A proline at the end of a beta strand marks this site on a bacterial UspA domain-containing protein, flanked by a helix rich in alanine and leucine and by loops of mixed polarity. The design is a helical minibinder of 75 residues.

Target: MYRRILMPHDGSAFAERVLPHVTELAKRYEAEVHLLEIIPIQTPGLLAPELSVGTEPELAIDALDAAQQSLREAGRARLENLATHLQNEGVNVRWSIVDGDPVHEILAYAAKLDVDLIAMATHGRSGLARAILGSVTDAVLRRGNRPMLVVPVRGE

Starting design: MSEKEKKLILAIKIMYKMIENSDDEERKINLLSIIVGLMNILGLSEKDQEEILKVLKERPEKVDDKFKELLEAQQ

The predicted pose of the binder on its target:
Amino acid sequence: MYRRILMPHDGSAFAERVLPHVTELAKRYEAEVHLLEIIPIQTPGLLAPELSVGTEPELAIDALDAAQQSLREAGRARLENLATHLQNEGVNVRWSIVDGDPVHEILAYAAKLDVDLIAMATHGRSGLARAILGSVTDAVLRRGNRPMLVVPVRGE
Amino acid sequence: MSEKEKKLILAIKIMYKMIENSDDEERKINLLSIIVGLMNILGLSEKDQEEILKVLKERPEKVDDKFKELLEAQQ
Repeated sequence: MYRRILMPHDGSAFAERVLPHVTELAKRYEAEVHLLEIIPIQTPGLLAPELSVGTEPELAIDALDAAQQSLREAGRARLENLATHLQNEGVNVRWSIVDGDPVHEILAYAAKLDVDLIAMATHGRSGLARAILGSVTDAVLRRGNRPMLVVPVRGE
Repeated sequence: MSEKEKKLILAIKIMYKMIENSDDEERKINLLSIIVGLMNILGLSEKDQEEILKVLKERPEKVDDKFKELLEAQQ
């Protein structure tokens, strides 16, 4: 049944709502869990030309580079901690950090590993962070062709 | 505020302006994801993040003061 479970992580606390479900499934089916965090800055150099208006290009490039580095450092720390937690629960886990478009990278990673299940959170309330999460989840559902477990983020 | 915090705030302001100048929904979603991620690194709660985005949209000239206010409240 489920032997490889992909759990995308967008850097938000909402991904934690998925974790109990993934942990239980992985234990029951002895599945390997693949944690994937996508750093959504795809082309830092391309962003810089669009920022020539109102800001010095060198300052803009430096700020964007610092932002990318900070996102990668935080993502690495987060995935290492999460993987340790899952390992302590007896789950076989792998993790990766990739740069790119979240929807594209989730679908590409799922195909590359031929995963059996994609487990994601989705929105259930208003708010910008929740709207972003819902948009990515909706696009993966619409464009993908693999089973999905979708956990709503609401006040339950 | 630290030098790192100042750079992340500048990046947020730059990307928000790119959202306002774009009519590509996929690009806007990607930029918003980055902004949220940076505000998470800054330690801002979901409520604080919504307040920052409201200020960016409605009163952008006050956003630096708002960041300073919210970040100093964490100490």

All structures and effects on binding here are model predictions, and experiments might show otherwise. Each round edits the template, the best design so far. Edited residues belong to the binder, and the partners named for them belong to the target.

## Round 1: positions 8, 14 and 30

We change leucine 8 to glutamine and isoleucine 14 to methionine in helix 1, and asparagine 30 to methionine in helix 2. Leu8 rests on the target's Ala67 and Ser70, Ile14 meets Leu51 and Ala60, and Asn30 hydrogen-bonds to the Pro40 backbone.

Together they are predicted to destabilize the complex severely, so the template stays. Gln8 hydrogen-bonds to Ser70 but leaves Ala67, Met14 trades Leu51 for Thr55, and Met30 only grazes Pro40. Lost nonpolar contact and the missing backbone bond may both contribute.

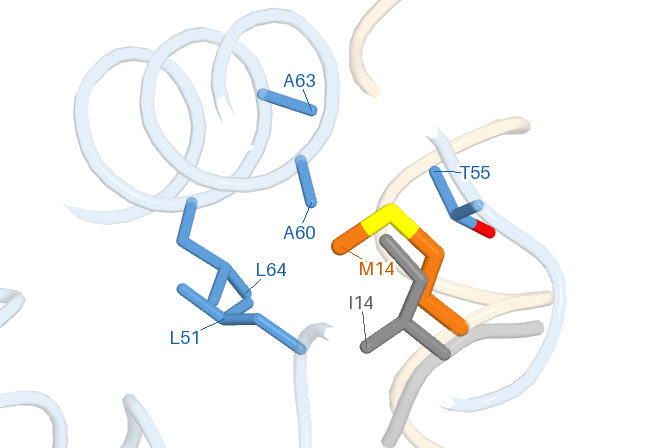
Isoleucine 14 to methionine, old side chain gray and new orange, with the target's Leu51, Thr55 and Ala60 in blue. Each close-up shows one of several predicted models, with close polar atoms joined by dashes; only those that persist from model to model count as bonds in the text.

## Round 2: positions 4, 14 and 46

Next come lysine 4 to phenylalanine, isoleucine 14 to phenylalanine and glutamate 46 to glutamine. Ile14 lies against the target's Leu51 and Ala60, while the other two hardly reach the target.

The set is predicted to destabilize the complex and is dropped. Phe4 meets Ser70 and Phe14 spreads to Thr55, Leu59 and Ala63, but the binder's Leu8 and Leu10 each lose a contact. The rings may be nudging helix 1 out of place.

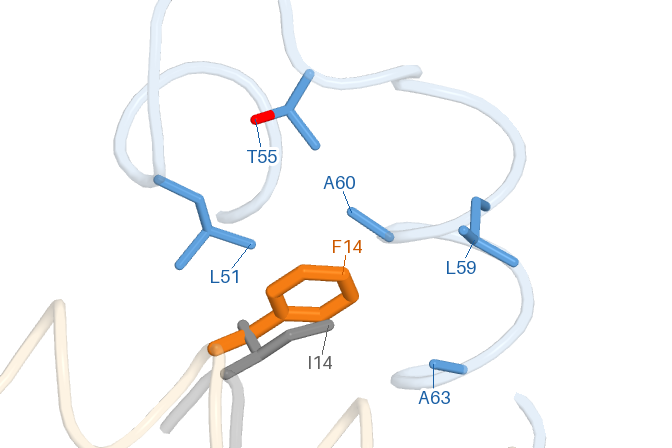
Isoleucine 14 to phenylalanine, with the target's Leu51, Leu59 and Ala63.

## Round 3: positions 14 and 40

Here we take isoleucine 14 to leucine, at the same Leu51 and Ala60 patch, and asparagine 40 to serine, where Asn40 brushes the target's Gly11.

Predicted stability is essentially unchanged, and the template stands. Leu14 keeps Ala60 and swaps Leu51 for Thr55, while Ser40 has no lasting partner. A similarly sized aliphatic side chain apparently serves at 14.

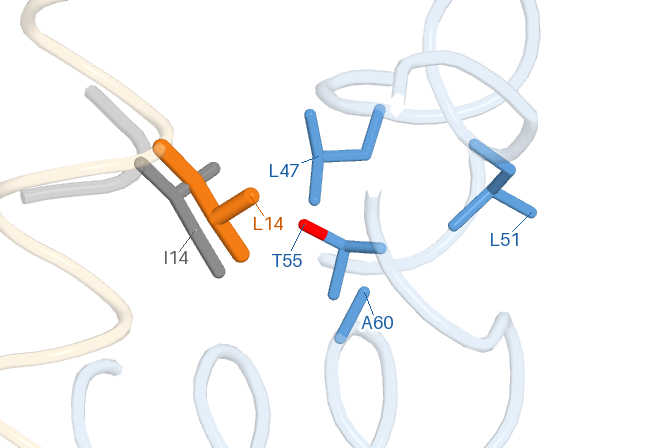
Isoleucine 14 to leucine, with the target's Leu51, Thr55 and Ala60.

## Round 4: positions 10, 32 and 34

The edits are leucine 10 to alanine, leucine 32 to alanine and isoleucine 34 to histidine. Leu10 touches the target's Ala63, Leu32 covers Leu128 and Ile132, and Ile34 sits on Pro40 and Ile41.

This combination is predicted to destabilize the complex and is discarded. Ala10 nearly loses Ala63, Ala32 keeps its partners, and His34 moves to Gln42 and Leu71. Less buried hydrocarbon and a polar ring beside Leu71 are plausible costs.

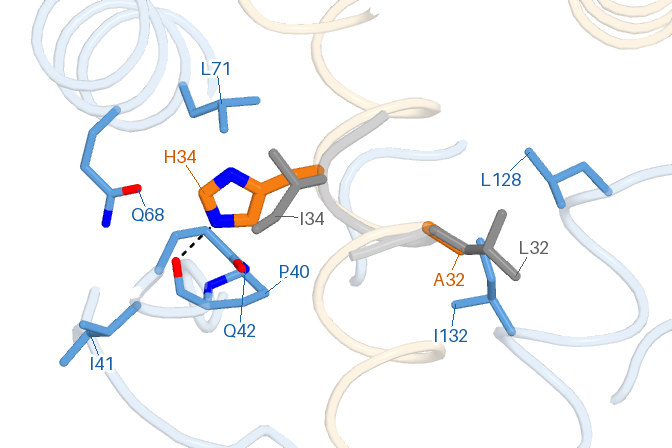
Isoleucine 34 to histidine and leucine 32 to alanine, with the target's Pro40, Leu71 and Leu128.

## Round 5: positions 11 and 36

We try alanine 11 to valine and valine 36 to tryptophan. Ala11 contacts the target's Ala63, and Val36 skims Leu128, Ala129 and Ile132.

The prediction hardly moves, so neither is kept. Val11 adds Leu64 and Ala67, and Trp36 stretches from Asp10 and Phe14 to Leu133. The contacts do not explain why so much added surface brings no gain.

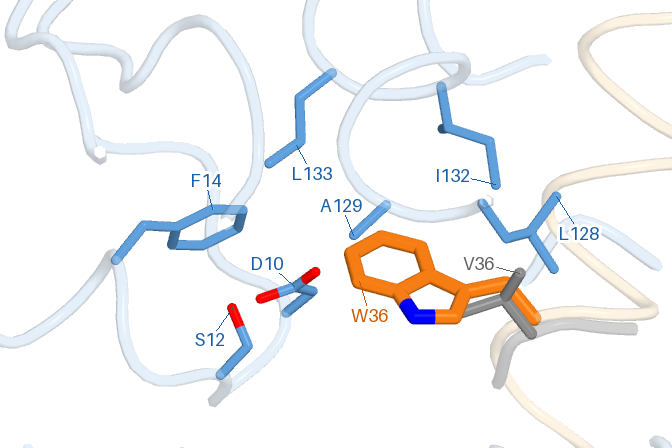
Valine 36 to tryptophan, with the target's Asp10, Phe14, Leu128 and Leu133.

## Round 6: positions 26, 36 and 38

Helix 2 receives glutamate 26 to aspartate, valine 36 to arginine and leucine 38 to lysine. Glu26 lies near the target's like-charged Asp101, Val36 skirts Leu128, and Leu38 nestles against Ala67 and Leu71.

These edits are predicted to destabilize the complex greatly and are rejected. The binder cannot be placed reliably, leaving no contacts to interpret. Charging the nonpolar contact at 38 is one suspect, though nothing isolates it.

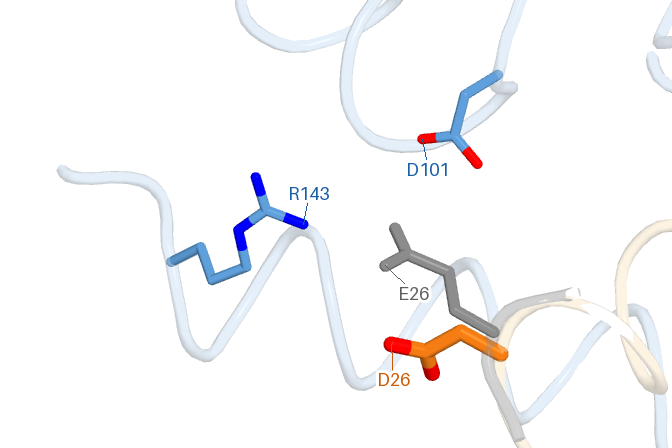
Glutamate 26 to aspartate, laid onto the earlier design's pose, with the target's Asp101 and Arg143.

## Round 7: positions 4 and 11

Now we change lysine 4 to leucine and alanine 11 to methionine. Lys4 grazes the target's Ser70 and Glu73, and Ala11 faces Ala63.

No real change in stability is predicted, and the template remains. Leu4 stays peripheral, while Met11 extends to Leu47, Leu64 and Ala67. Position 11 seems to have room for bulk without needing it.

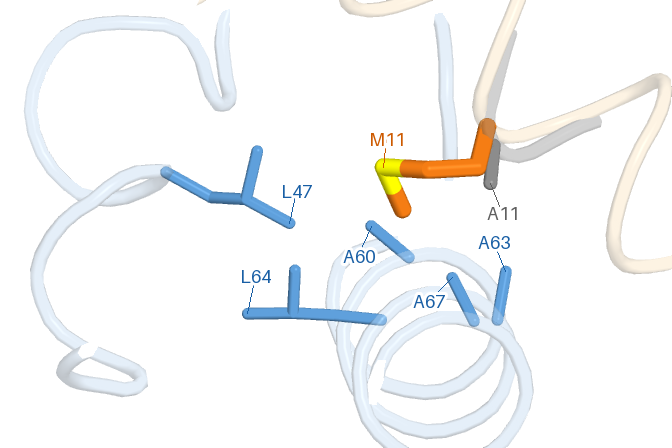
Alanine 11 to methionine, with the target's Leu47, Ala63, Leu64 and Ala67.

## Round 8: positions 18, 29 and 50

This round takes methionine 18 to arginine, isoleucine 29 to aspartate and glutamate 50 to lysine. Met18 touches the target's Leu47 and Glu50, and Ile29 touches Ser135. The binder's own Glu50, in helix 3, skims the loop around Ser126.

The trio is predicted to stabilize the complex and becomes the template. Arg18 replaces the binder's Arg27 in a salt bridge with the target's Glu50, and Asp29 hydrogen-bonds to Ser126 and Ser135. Lys50 has no steady partner. Offering serine hydroxyls a carboxylate plausibly helps, but the credit cannot be divided.

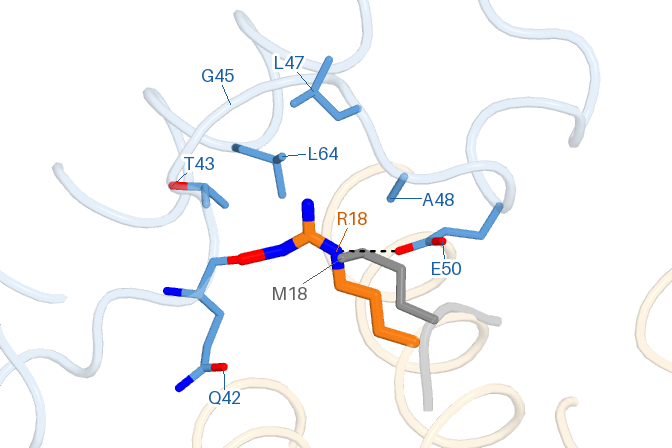
Methionine 18 to arginine, with the target's Gln42, Leu47 and Glu50.

## Round 9: positions 14 and 33

We pair isoleucine 14 to leucine with serine 33 to leucine. Ile14 now rests on the target's Ala60, and Ser33 lightly touches Arg125 and Ser126.

Predicted stability holds level, and the template is retained. The binder shifts: Leu14 picks up Leu51 and Leu33 meets Ile132 and Leu133, but Asp29 lets go of Ser135. New nonpolar contact may simply offset the lost hydrogen bond.

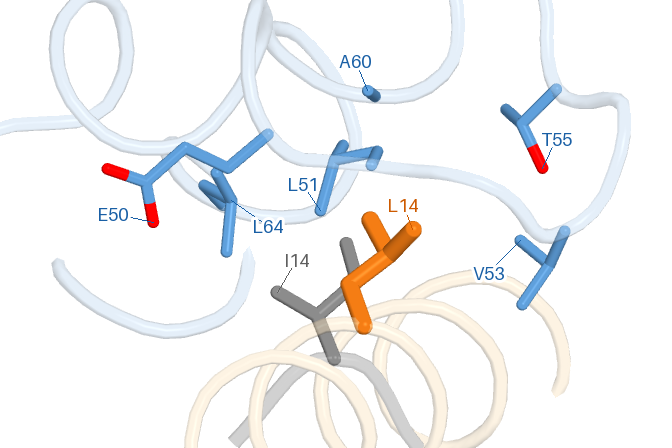
Isoleucine 14 to leucine, with the target's Leu51, Val53 and Ala60.

## Round 10: positions 18 and 70

The edits are arginine 18 to methionine and, in helix 4, leucine 70 to phenylalanine. Arg18 pairs with the target's Glu50, while Leu70 has no regular partner.

The complex is predicted to be about as stable, and neither edit is adopted. Met18 only brushes Leu51 and Leu64, and Phe70 stays off the interface. The salt bridge looks dispensable, pointing toward the other edits of round 8.

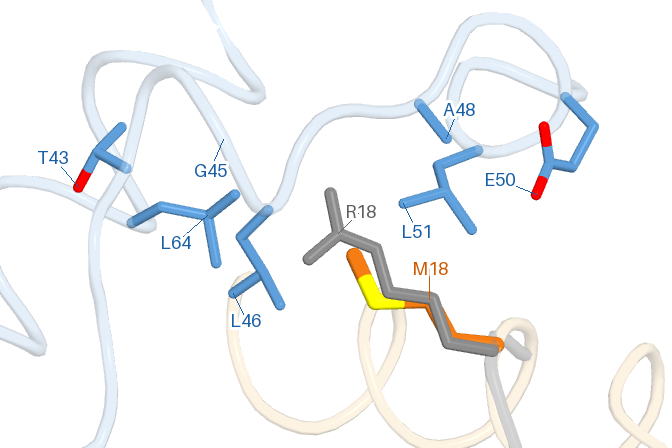
Arginine 18 to methionine, with the target's Glu50, Leu51 and Leu64.

## Round 11: positions 14, 18 and 46

We combine isoleucine 14 to leucine, arginine 18 to phenylalanine and glutamate 46 to lysine. Ile14 contacts the target's Ala60, Arg18 bridges to Glu50, and Glu46 just reaches Glu156.

The predicted effect is neutral, leaving the template in place. Leu14 keeps Ala60, Lys46 finds no partner, and Phe18 settles against Gly45, Leu46 and Leu51. This part of the target seems to accept either charge or hydrocarbon.

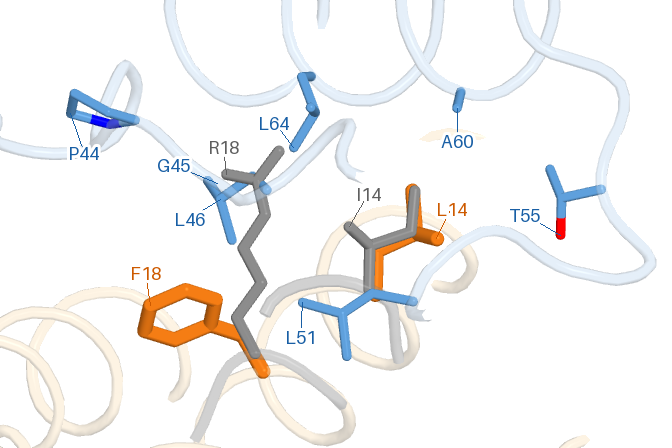
Arginine 18 to phenylalanine and isoleucine 14 to leucine, with the target's Leu46, Leu51 and Ala60.

## Round 12: positions 7 and 8

Helix 1 receives lysine 7 to alanine and leucine 8 to methionine. Lys7 lies along the target's Ala63 and Ala66 and forms a salt bridge with Asp62, while Leu8 covers Ala67 and Ser70.

The pair is predicted to destabilize the complex and is set aside. Both new side chains make only glancing contact, and the salt bridge is gone. This probably loosens the hold on the target's alanine-rich helix.

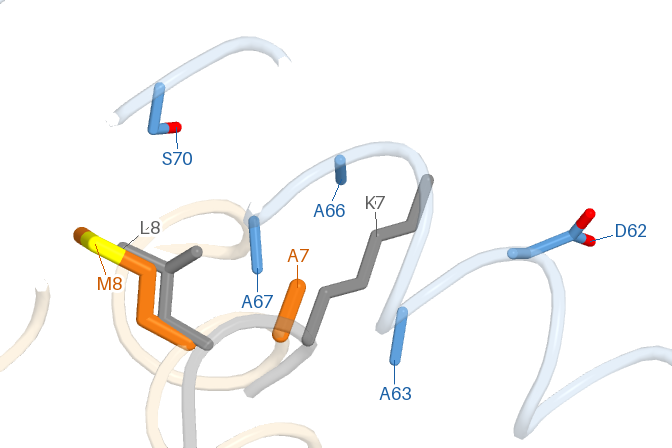
Lysine 7 to alanine and leucine 8 to methionine, with the target's Asp62, Ala66 and Ala67.

## Round 13: positions 8, 29 and 34

Next are leucine 8 to valine, aspartate 29 to serine and isoleucine 34 to phenylalanine. Leu8 meets the target's Ala67 and Ser70, Asp29 bonds to Ser126 and Ser135, and Ile34 rests on Pro40.

Collectively they are predicted to destabilize the complex, so the template stays. Val8 loses Ala67, and Ser29 keeps the bond to Ser135 but not Ser126. Phe34 reaches widely, from Ile39 to Leu71. The shorter side chains may cost more than the ring returns, or the ring may crowd the site.

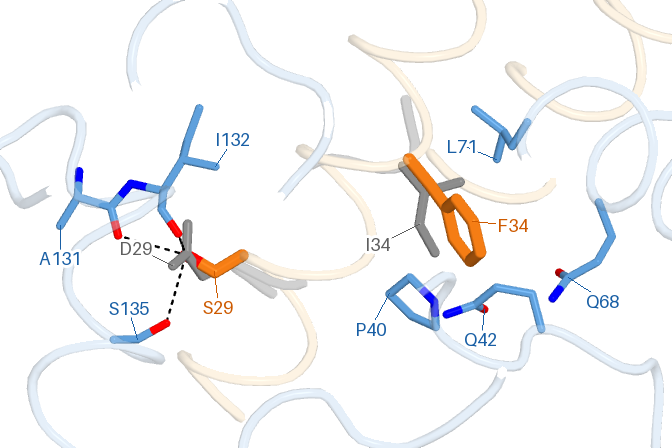
Isoleucine 34 to phenylalanine and aspartate 29 to serine, with the target's Pro40, Leu71 and Ser135.

## Round 14: positions 26 and 34

We change glutamate 26 to leucine and isoleucine 34 to leucine. Glu26 touches the target's Ser135 and sits near Asp101, and Ile34 contacts Pro40.

These edits are predicted to stabilize the complex, and both enter the template. Leu26 lies against Ser135, Val136 and Ala139, while Leu34 spans Pro40, Gln42 and Leu71. Relief of charge repulsion and a better aliphatic fit are both likely contributors.

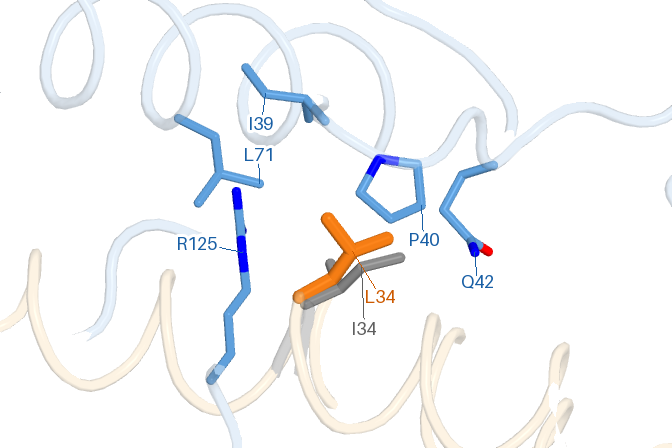
Isoleucine 34 to leucine, with the target's Pro40, Gln42 and Leu71.

## Round 15: positions 17, 26 and 29

The edits are lysine 17 to leucine, leucine 26 to glutamate and aspartate 29 to methionine. Lys17 touches the target's Val53, Leu26 covers Val136 and Ala139, and Asp29 hydrogen-bonds to Ser135.

The variant is predicted to destabilize the complex and is not kept. Leu17 loses Val53, Glu26 again approaches Asp101, and Met29 abandons Ser135 for Ala131 and Ile132. Renewed repulsion and the missing hydrogen bond probably account for the loss.

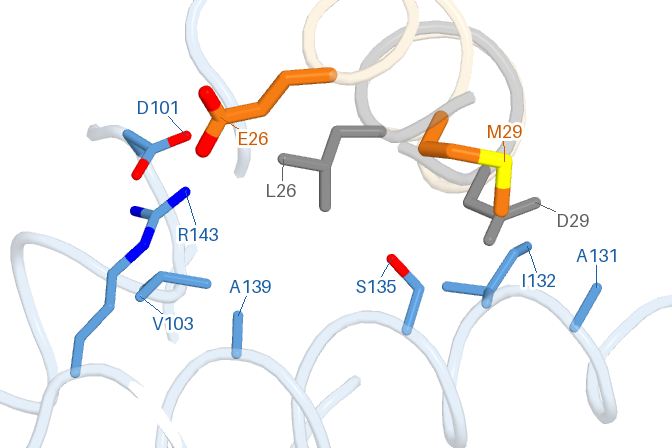
Leucine 26 to glutamate and aspartate 29 to methionine, with the target's Asp101, Ser135 and Ala139.

## Round 16: positions 17 and 36

We take lysine 17 to leucine and valine 36 to leucine. Lys17 lies on the target's Val53, and Val36 on Arg125.

Stability is predicted to stay much the same, and the template is unchanged. Leu17 only grazes Val53, while Leu36 adds Leu128. Since Leu17 is tolerated here, the previous loss more likely comes from position 26 or 29.

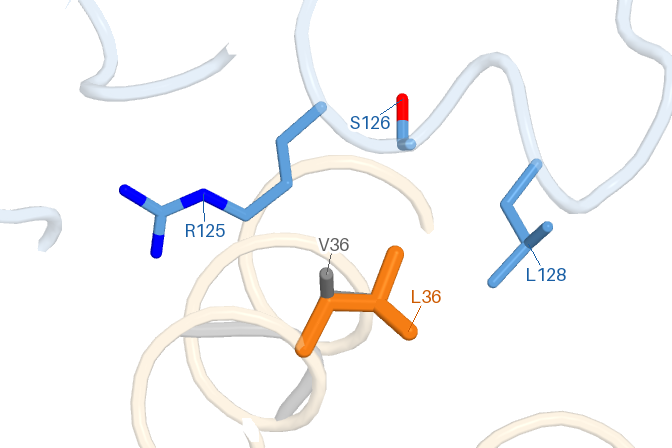
Valine 36 to leucine, with the target's Arg125, Ser126 and Leu128.

## What this target wants

The best design is the round 14 template, carrying Arg18, Leu26, Asp29, Leu34 and Lys50, and it is predicted to form a more stable complex than the start.

Final design: MSEKEKKLILAIKIMYKRIENSDDELRKDNLLSLIVGLMNILGLSEKDQKEILKVLKERPEKVDDKFKELLEAQQ

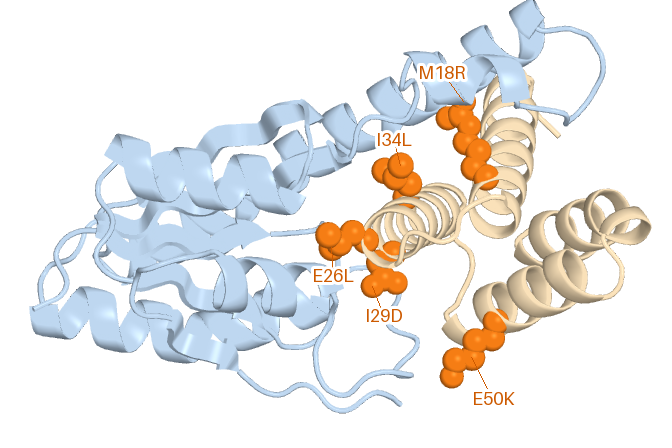
The whole final complex, target pale blue and binder pale orange, with side chains that differ from the start as orange spheres.

The predictions favor aliphatic side chains along the target's alanine-rich helix: the binder's Leu8, Leu10, Leu38 and Ile41, with isoleucine or leucine at 14. Beside them, Lys7 pairs with the target's Asp62. On helix 2 they favor Leu26 against the target's Val136 and Ala139, Asp29 bonded to Ser135, Asn30 at Pro40, and Leu34 between Pro40 and Leu71. The binder's Lys50 ends up bridging to the target's Glu156, though its contribution is untested alone.

Positions 11, 17 and 18 are permissive, and extra hydrophobic bulk at 11 or 36 brings no predicted gain. Because edits come in groups, the cautions are inferences: avoid an acid at 26 near the target's Asp101, rings at 14 or 34, charge at 36 or 38, and replacing Lys7 or Leu8.